The target is a Nudix hydrolase domain-containing protein from Bacteria candidate phyla.

Target sequence: MTVDELVTLTRKRLDVRQRRVVPMGVLVQAAVLIPIVDRGAPYLVFAKRTDRVGHHKGQISFPGGVVDPSDASFLEAALRECEEEIGLPRRAVEPLGVLDDTETVATQFVITPFVGLVREPVAWRPDGGEIERVIEVPWSALTDPGAFRVEMWERDGVRRPVYFYDYQGETVWGATARILKGYLDLITAPTE

Starting binder sequence: DEEDEYDYYIEMLSENGWLLASLVRRLKRSRRRGDGDNDDMRKKDERVLQNFLALFYEFLLKFR

This is the structural model for those sequences.
């Protein structure tokens, strides 16, 4: 998979589908960016969040946050948060499309994820208060079956899958893994 | 069982914690603006934060 192939598939498959939208309601709206960078192959960019509890590993998520009334769109919210959190200039991002909405457990937030190509070299500048470091993961590592595992978790008699992606001692799971799996499945699905 | 409940709270904290930090920043911006159009958003944001604190407190009581 080359960057050009991934970008082409991303645009094509997002352009022709109807994404799942969670209706505006009691939930707080958030947006994230899935940045694609070219390192001779496609890499996805994640943020490792600063550990807040001391014994809890920092959460890995895509850059992003809650939408502010001053944001012109959910995409602008994702771009604003990405620039603040990891120093990615908005002008460096070529938007490719939007994925399905994902709700967090306990149903407090809805996350709208956008995919964007980083068109120029960028030196990451993690926000030291919120972001411990930036993690780049090759597309090939995320599509390796050995990186992916599913656990069935239960709450109030309802069993549901929880997804995990492991890379070099780091684990992407929870809502971020649901978003990631949705994107990986979109690209790896057979064509009609 | 107790392990399933622990897993749920850990998942809840993991998924929501960083978004709650972002929500607190939005709440601070809303207060500085003093904008009446955002009163419903502020009330909703405060309710979300209160609900999370209640869940977190419940977790601490059960799993210290």
């Amino acid at each position: 998979m080359t960057v050009d192939e991934l970008v082409t598939l991303t645009r094509k498959r997002l352009d022709v589908r109807q994404r799942r939208v969670v209706p505006m309601g009691v939930l707080v709206q958030a947006a994230v960016l899935i940045p694609i960078v070219d390192r001779g192959a496609p890499y996805l960019v994640f943020a490792k969040r600063t550990d807040r509890v001391g014994h809890h590993k920092g959460q890995i998520s895509f850059p992003g946050g809650v939408v502010d009334p001053s944001d012109a769109s959910f995409l602008e919210a994702a771009l604003r948060e990405c620039e603040e959190e990891i120093g990615l200039p908005r002008r460096a991002v070529e938007p490719l499309g939007v994925l399905d909405d994902t709700e967090t457990v306990a149903t407090q937030f809805v996350i709208t994820p956008f995919v964007g190509l980083v068109r120029e070299p960028v030196a990451w500048r993690p926000d030291g208060g919120e972001i411990e470091r930036v993690i780049e993961v090759p597309w090939s590592a995320l599509t390796d079956p050995g990186a992916f595992r599913v656990e069935m978790w239960e709450r109030d008699g309802v069993r549901r899958p929880v997804y995990f992606y492991d890379y070099q001692g780091e684990t992407v799971w929870g809502a971020t893994a649901r978003i990631l799996k949705g994107y990986l499945d979109l690209i790896t699905a057979p064509t009609e | 069982d107790e392990e399933d409940e622990y897993d749920y709270y850990i998942e809840m904290l993991s998924e929501n914690g960083w978004l709650l930090a972002s929500l607190v920043r939005r709440l601070k911006r809303s207060r500085r603006r003093g904008d009446g159009d955002n009163d419903d958003m502020r009330k909703k944001d405060e309710r979300v934060l209160q609900n999370f604190l209640a869940l977190f407190y419940e977790f601490l009581l059960k799993f210290r």

All structures and binding effects described here come from computation rather than measurement.

## Mutant 1: I10T/M12F/R25W

Modelling predicts that I10T/M12F/R25W weakens the interface relative to the starting binder, which remains the parent sequence, meaning the best design so far. In the binder's first helix, R25 forms salt bridges with target E81 and E130, whereas neutral W25 only grazes E130. T10 largely withdraws from target W173, while F12 gains contact with target A106. Lost charge pairing is a plausible cause, although the replacements are not tested separately.

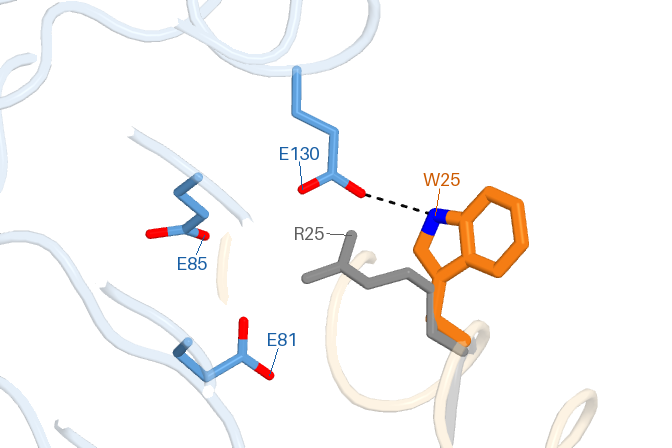
R25W near target E81, E85 and E130, with the old side chain in gray, the new one in orange and target residues in blue. Dashes in these pictures mark polar contacts in a single prediction; some don't hold up in repeat predictions, and the text doesn't count them.

## Mutant 2: D4L/E5Y/L23F

With D4L/E5Y/L23F, the predicted interaction is severely undermined, and the mutant is discarded. Binder L23 lies against target V28 and F109. The larger F23 keeps both and reaches target V66, but binder L20 loses F109, which may indicate crowding. Near the N-terminus, L4 removes a like-charge pairing with target E154, and Y5 makes no lasting contact. These modest changes do not explain so large a loss.

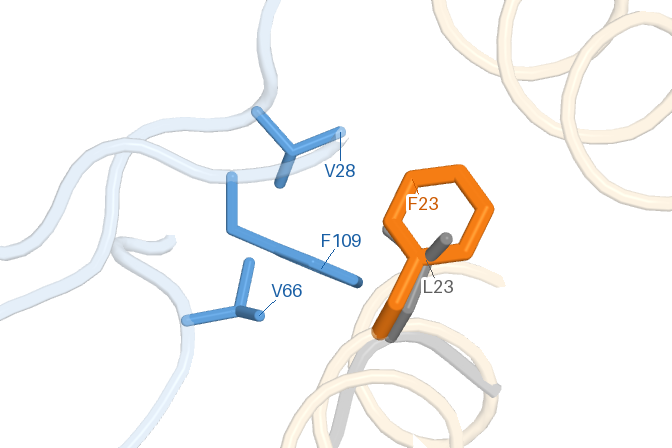
L23F beside target V28, V66 and F109.

## Mutant 3: D4V/E11K/D45N

The binder with D4V/E11K/D45N is predicted to underperform the parent sequence and is not kept. Binder E11 forms a salt bridge with target R160 and touches V105. K11 loses both and puts a positive charge near a basic part of the target, which is probably unfavorable. Binder D7, I10 and S14 also lose their contacts with target W153 or W173. V4 leaves target E154, while position 45 stays peripheral.

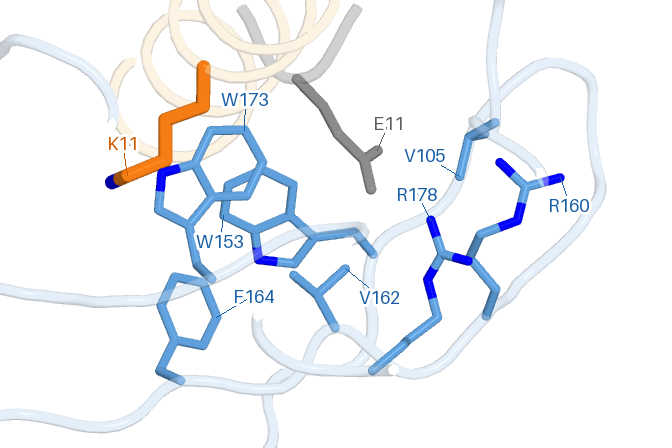
E11K among target V105, W153, R160, W173 and R178.

## Mutant 4: E15F/A21L/K44N

The calculations indicate that E15F/A21L/K44N greatly weakens the interface, so the parent sequence stands. Binder E15 hydrogen-bonds to the backbone of target V105 and A175 and pairs with R178. Phenylalanine still rests against target G174 and A175 but can make none of these polar interactions, and neighboring binder N16 loses its hydrogen bonds too. In the second helix, N44 exchanges lysine's contacts along target G25 to V28 for a backbone hydrogen bond to V26. L21 is unengaged, leaving positions 15 and 44 as the likelier causes.

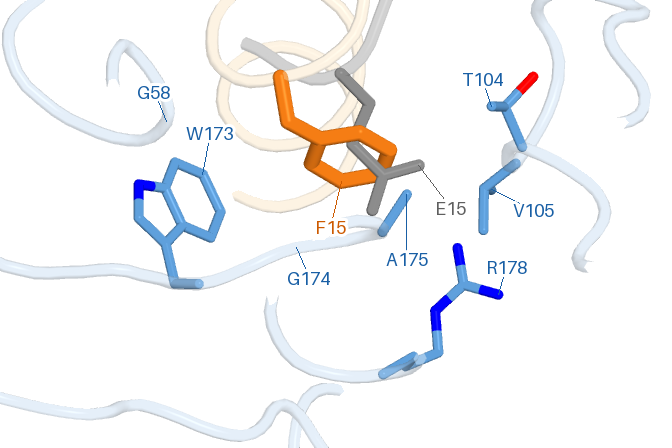
E15F with target T104, V105, G174, A175 and R178.

## Mutant 5: D7N/S14N/N16E

Owing to D7N/S14N/N16E, the computed interaction is reinforced, and this mutant becomes the parent sequence. Binder E16 keeps the hydrogen bond to target T104, adds one to Q108, and bonds to the backbone of A106 instead of V105. Its longer, hydrogen-bond-accepting side chain appears to suit this loop. N14 gains a hydrogen bond to the backbone of target W173, and N7 stays against target W153. The benefit cannot be assigned to any single replacement.

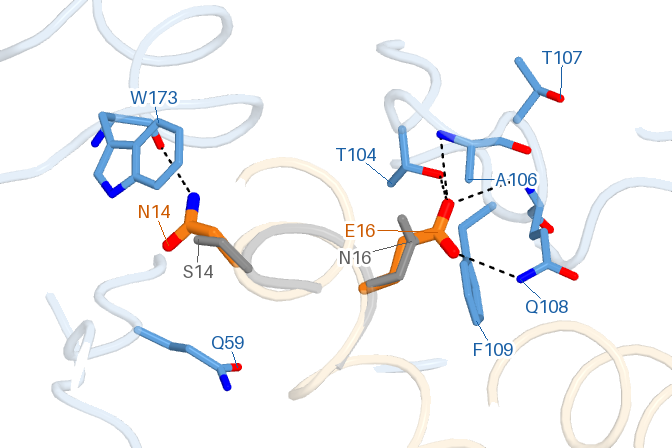
N16E and S14N with target T104, A106, Q108, F109 and W173.

## Mutant 6: Y8K/I10V/L19R

The Y8K/I10V/L19R mutant is expected to bind less well than the parent sequence and is set aside. Binder L19 occupies a nonpolar patch formed by target G65, F109 and I111. R19 keeps only F109 of these and turns to T104, suggesting that the patch accommodates charge poorly. V10 loses target W153 and W173, and K8 moves from target V105 and R155 to W153. The whole binder also shifts, which blurs the individual effects.

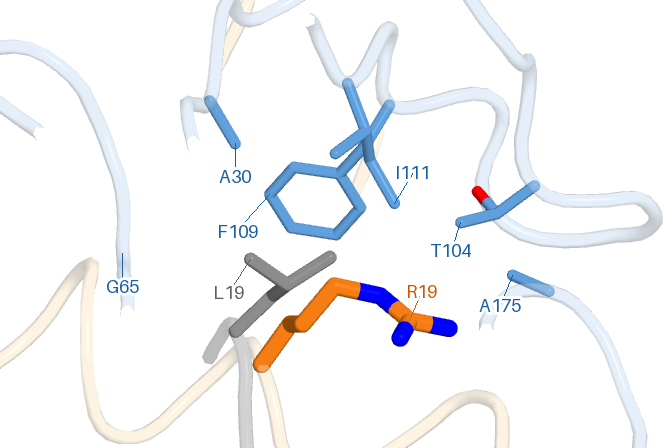
L19R near target G65, T104, F109 and I111.

## Mutant 7: Y8L/N14M/F56S

Modelling suggests that Y8L/N14M/F56S sharply weakens the interface, and none of these replacements is retained. Binder M14 still touches target W173 but cannot reproduce asparagine's hydrogen bond to its backbone. L8 keeps target R155 but loses V105, and S56 gives up the second helix's contact with target V53. Binder E15 also fits less closely against target T104 and V105. Removing the aromatic side chains may matter as much as changing position 14.

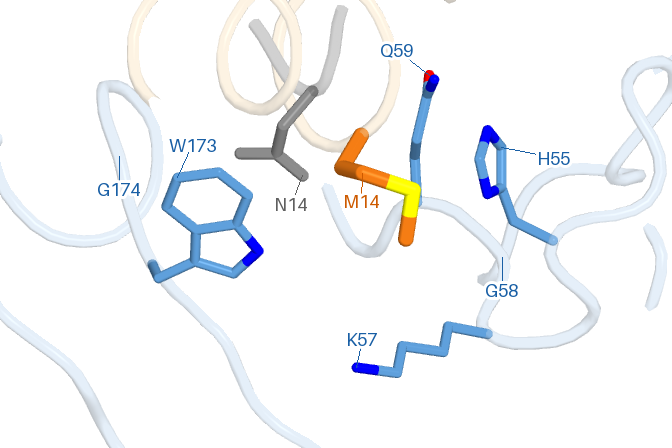
N14M beside target Q59, W173 and G174.

## Mutant 8: D4E/E11Q/L20I

With D4E/E11Q/L20I, the modelled interaction is strengthened, and all three replacements enter the parent sequence. The longer binder E4 reaches target R155 and hydrogen-bonds to the backbone of D156, despite that residue's like charge. Q11 stays against target V105, W153 and W173 without glutamate's salt bridges to R160 and R178, so these appear dispensable. I20 turns a glancing contact with target F109 into a closer one. Together these changes seem to outweigh the loss of binder N14's hydrogen bond.

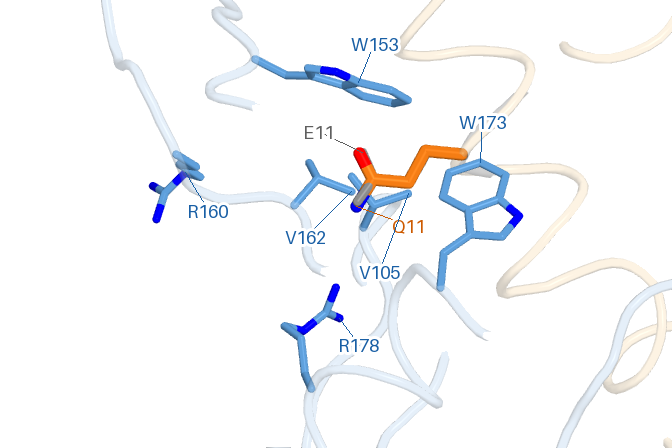
E11Q among target V105, W153, R160, W173 and R178.

## Mutant 9: S30N/N51D/R64G

The binder with S30N/N51D/R64G roughly matches the parent sequence in predicted binding and does not displace it. Binder positions 30 and 64 have no persistent target contact before or after replacement. In the second helix, N51 hydrogen-bonds to target Q108, whereas D51 merely brushes it. That bond therefore seems to contribute little, perhaps because binder E16 also engages Q108.

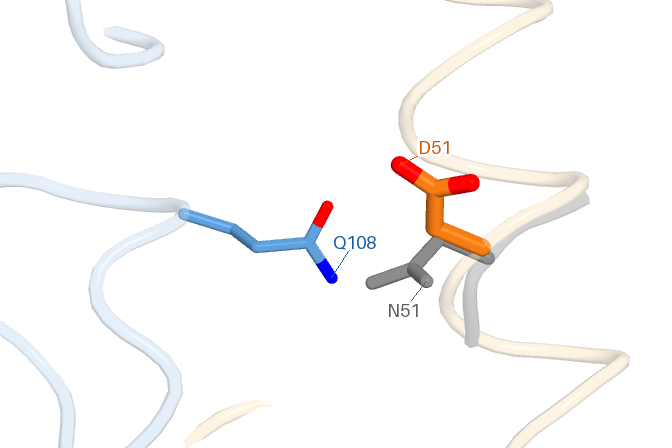
N51D next to target Q108.

## Mutant 10: N14M/E15P/I20L

The prediction is that N14M/E15P/I20L greatly weakens the interface, and the mutant is dropped. Binder P15 loses the salt bridge to target R178 and the backbone hydrogen bonds to V105 and A175. Proline also lacks an amide hydrogen and may distort the helix. M14 gains contacts with target H56 and Q59, and L20 keeps target F109, but binder E4 loses its hold on target E154 to D156. As in mutant 4, removal of E15 is a likely contributor.

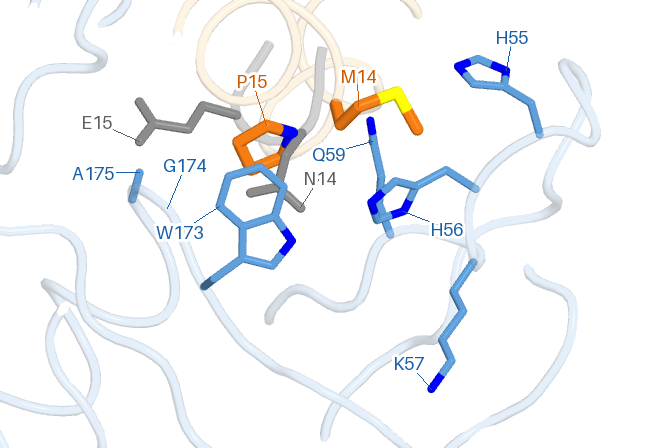
E15P and N14M with target H56, Q59, W173, G174 and A175.

## Mutant 11: Q11A/L19I/L60R

After Q11A/L19I/L60R, the computed interaction is essentially undisturbed, and the parent sequence is kept. Binder I19 loses target G65 but still covers F109 and I111, consistent with this patch accepting another aliphatic residue of similar size. A11 retains target V105 and W173 without reaching W153, and R60 gives up target H55. These losses appear tolerable, though new contacts, including a restored hydrogen bond from binder N14 to target W173, may offset them.

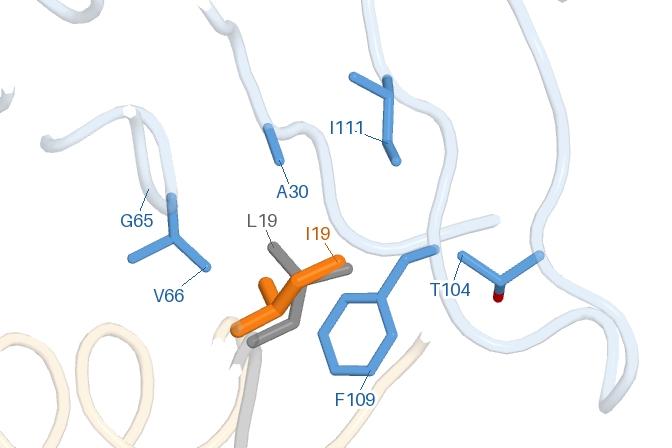
L19I near target G65, F109 and I111.

## Mutant 12: L13A/E15N/R26K

The binder carrying L13A/E15N/R26K falls below the parent sequence in predicted binding and is not adopted. Binder N15 hydrogen-bonds to target Q59 and the backbone of W173 and A175, but this shorter, neutral residue loses V105 and the R178 salt bridge. Keeping some polar bonds may explain why the loss is milder than in the mutants with F15 or P15. K26 preserves arginine's contacts with target V66 and V67, and position 13 remains marginal.

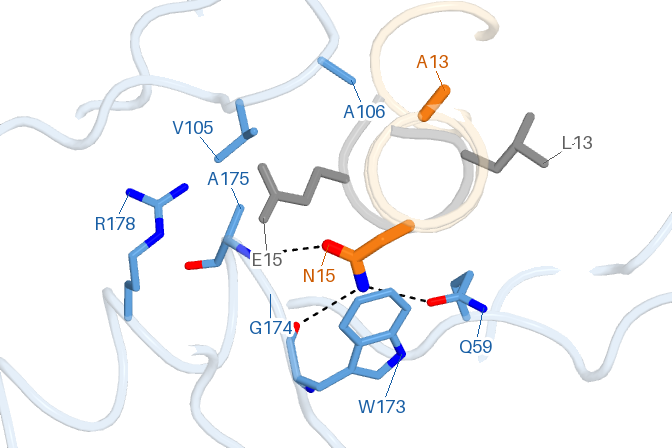
E15N and L13A with target Q59, V105, A106, W173, A175 and R178.

## Mutant 13: N7F/E16R/A21T

According to the calculations, N7F/E16R/A21T weakens the interface, leaving the parent sequence unchanged. Binder R16 still lies along target T104, Q108 and F109 but makes none of glutamate's hydrogen bonds, as expected if the loop prefers an acceptor. F7 maintains contact with target W153, and T21 settles against target E130. Farther away, binder E4 loses target R155 and D156, which may add to the cost.

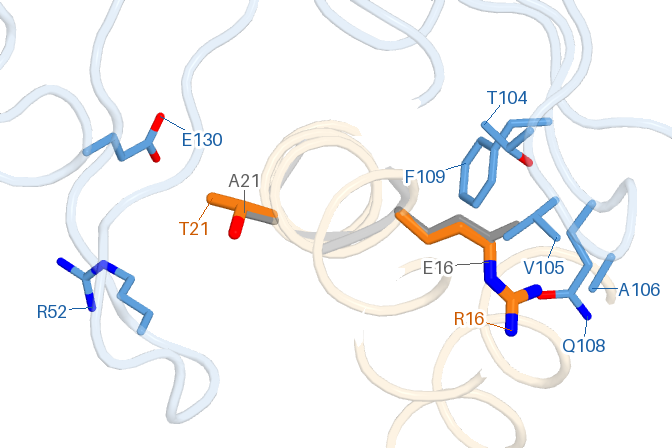
E16R and A21T with target T104, A106, Q108, F109 and E130.

## Mutant 14: M12K/L19N/D45L

Due to M12K/L19N/D45L, the predicted interaction is severely undermined, and the mutant is rejected. It cannot be placed reliably on the target, so its contacts are unknown. In the parent sequence, M12 and D45 only skim the target, whereas L19 sits against target G65, F109 and I111. A polar asparagine on that nonpolar patch is a reasonable suspect, in line with the mutants carrying R19 and I19.

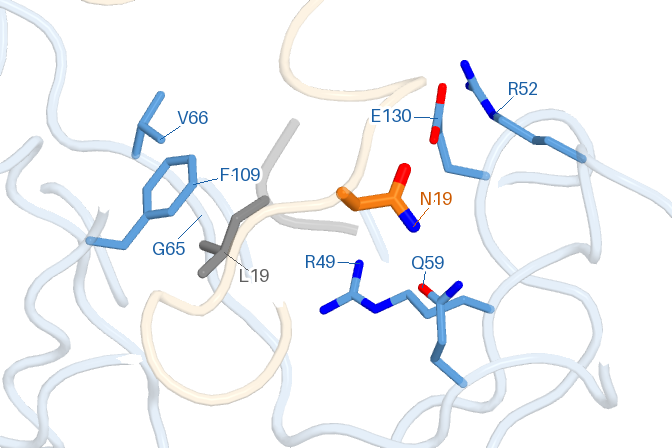
L19N, with the mutant laid onto the parent sequence's pose, near target G65, V66 and F109.

## Mutant 15: N7Y/E16L/N51Y

The binder with N7Y/E16L/N51Y is predicted to underperform the parent sequence by a wide margin and is not carried forward. Binder L16 cannot form glutamate's hydrogen bonds to target T104, A106 and Q108, and touches T107 instead. Y51 also leaves target Q108, moving to L27, while Y7 spans target W153 and W173. The binder changes position, possibly because both helices lose their bonds to the same target loop.

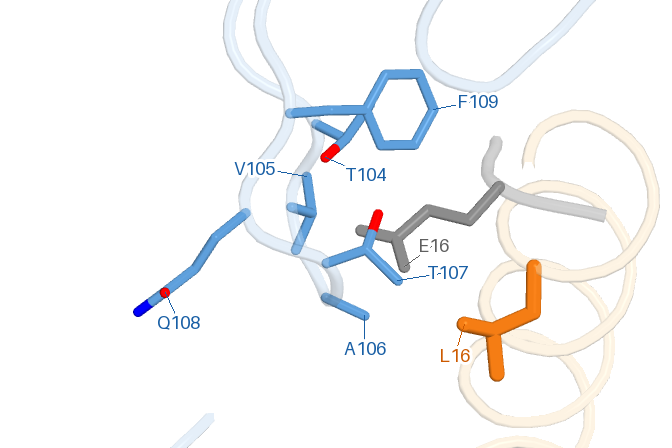
E16L beside target residues T104 to F109.

## Mutant 16: N14V/G17P/F52L

Modelling indicates that N14V/G17P/F52L greatly weakens the interface, so the parent sequence is retained. The binder is displaced, with V14 leaving target W173, P17 meeting target Q59 and L52 meeting target T107. Binder E4 also loses its contacts with target E154 to D156. Both proline and β-branched valine are less suited to helices than most residues, so distortion of the first helix could underlie the rearrangement.

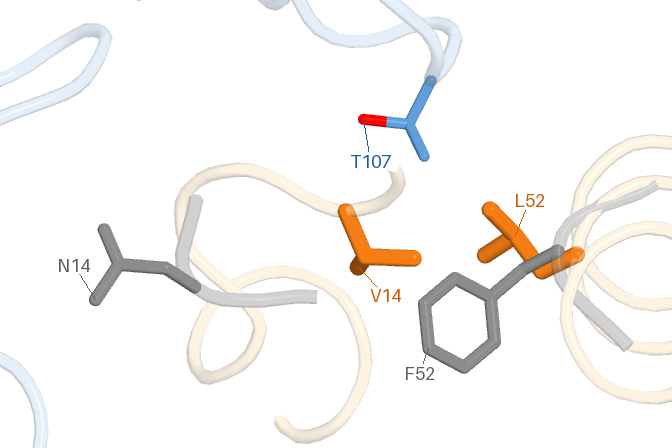
N14V and F52L near target T107, with the old binder laid onto the new pose.

## Mutant 17: Y8R/E16Y/R29Y

With Y8R/E16Y/R29Y, the modelled interaction is heavily undermined, and the replacements are discarded. Binder Y16 touches target T104 and T107, but the bulky ring does not recreate glutamate's hydrogen bonds. Y29 loses arginine's salt bridge to target D68, and R8 makes only glancing contacts in place of tyrosine's fit against target V105 and R155. Binder L19 also loses target G65. The penalty probably reflects losses at several points along the helix.

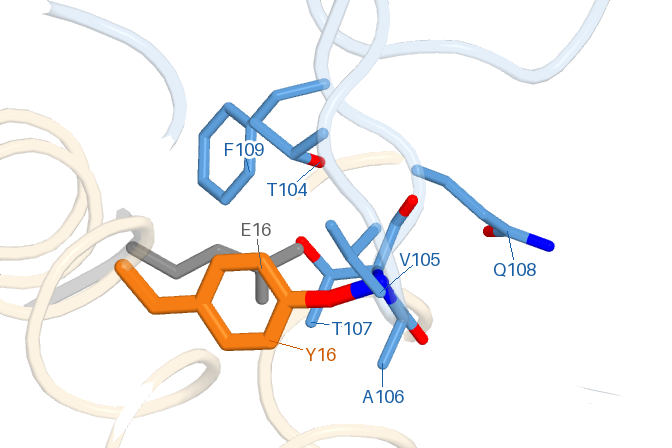
E16Y with target T104, A106, T107 and Q108.

## Mutant 18: E16V/R26E/N51Y

The E16V/R26E/N51Y mutant is expected to bind far less well than the parent sequence and is not kept. Short, nonpolar binder V16 only brushes target T107, and Y51 loses target Q108. E26 abandons arginine's contacts with target V66 and V67 and sits beside target D68, where like charges should repel. Lost hydrogen bonds and charge reversal probably both contribute.

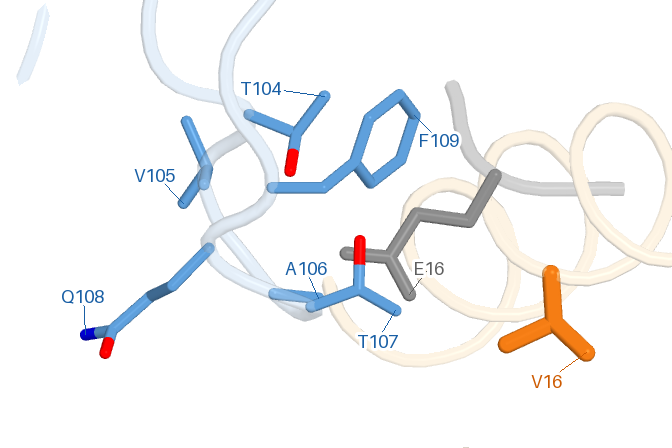
E16V alongside target residues T104 to F109.

## Final design and interface requirements

The best design by prediction is mutant 8, which differs from the starting binder by D4E/D7N/E11Q/S14N/N16E/L20I and has a confidently modelled interface.

Final binder sequence: DEEEEYNYYIQMLNEEGWLIASLVRRLKRSRRRGDGDNDDMRKKDERVLQNFLALFYEFLLKFR

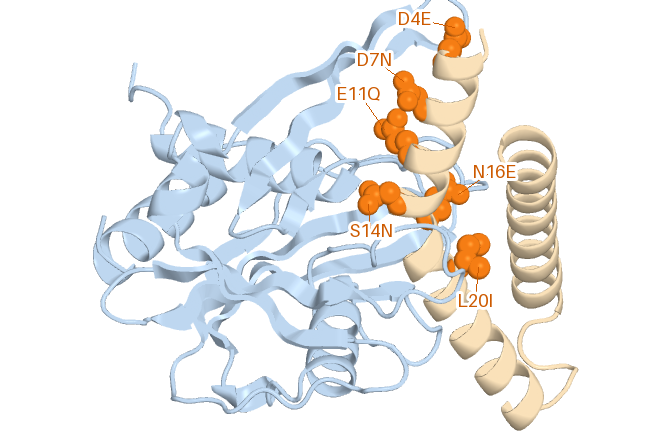
The final complex, with the target in pale blue, the binder in pale orange and side chains that differ from the start as orange spheres.

The predictions favor an interface carried by the binder's first helix, although individual roles are inferred because replacements always come in groups. The clearest preferences are glutamate at binder position 15, bonding to target R178 and the backbone of V105 and A175, and glutamate at 16, bonding to target T104, A106 and Q108. Position 19 suits leucine or isoleucine against target F109 and I111.

Toward the N-terminus, the favored binder has E4 and Y8 beside target R155, with N7, I10, Q11 and N14 covering target W153 and W173. Farther along, aliphatic residues at 20 and 23 meet target F109 and V28, and basic residues at 25, 26, 29 and 33 face the region around target D68, E81, E85 and E130. Binder W18 and S22 also contact the target but, like R33, are never varied. Positions 30, 51, 60 and 64 appear to tolerate some change.

The predictions argue against replacing binder E15 or E16, placing a polar or charged residue at 19, or introducing proline into the first helix. More tentatively, they disfavor lysine at 11, methionine or valine at 14, phenylalanine at 23, and loss of positive charge opposite the target's acidic residues.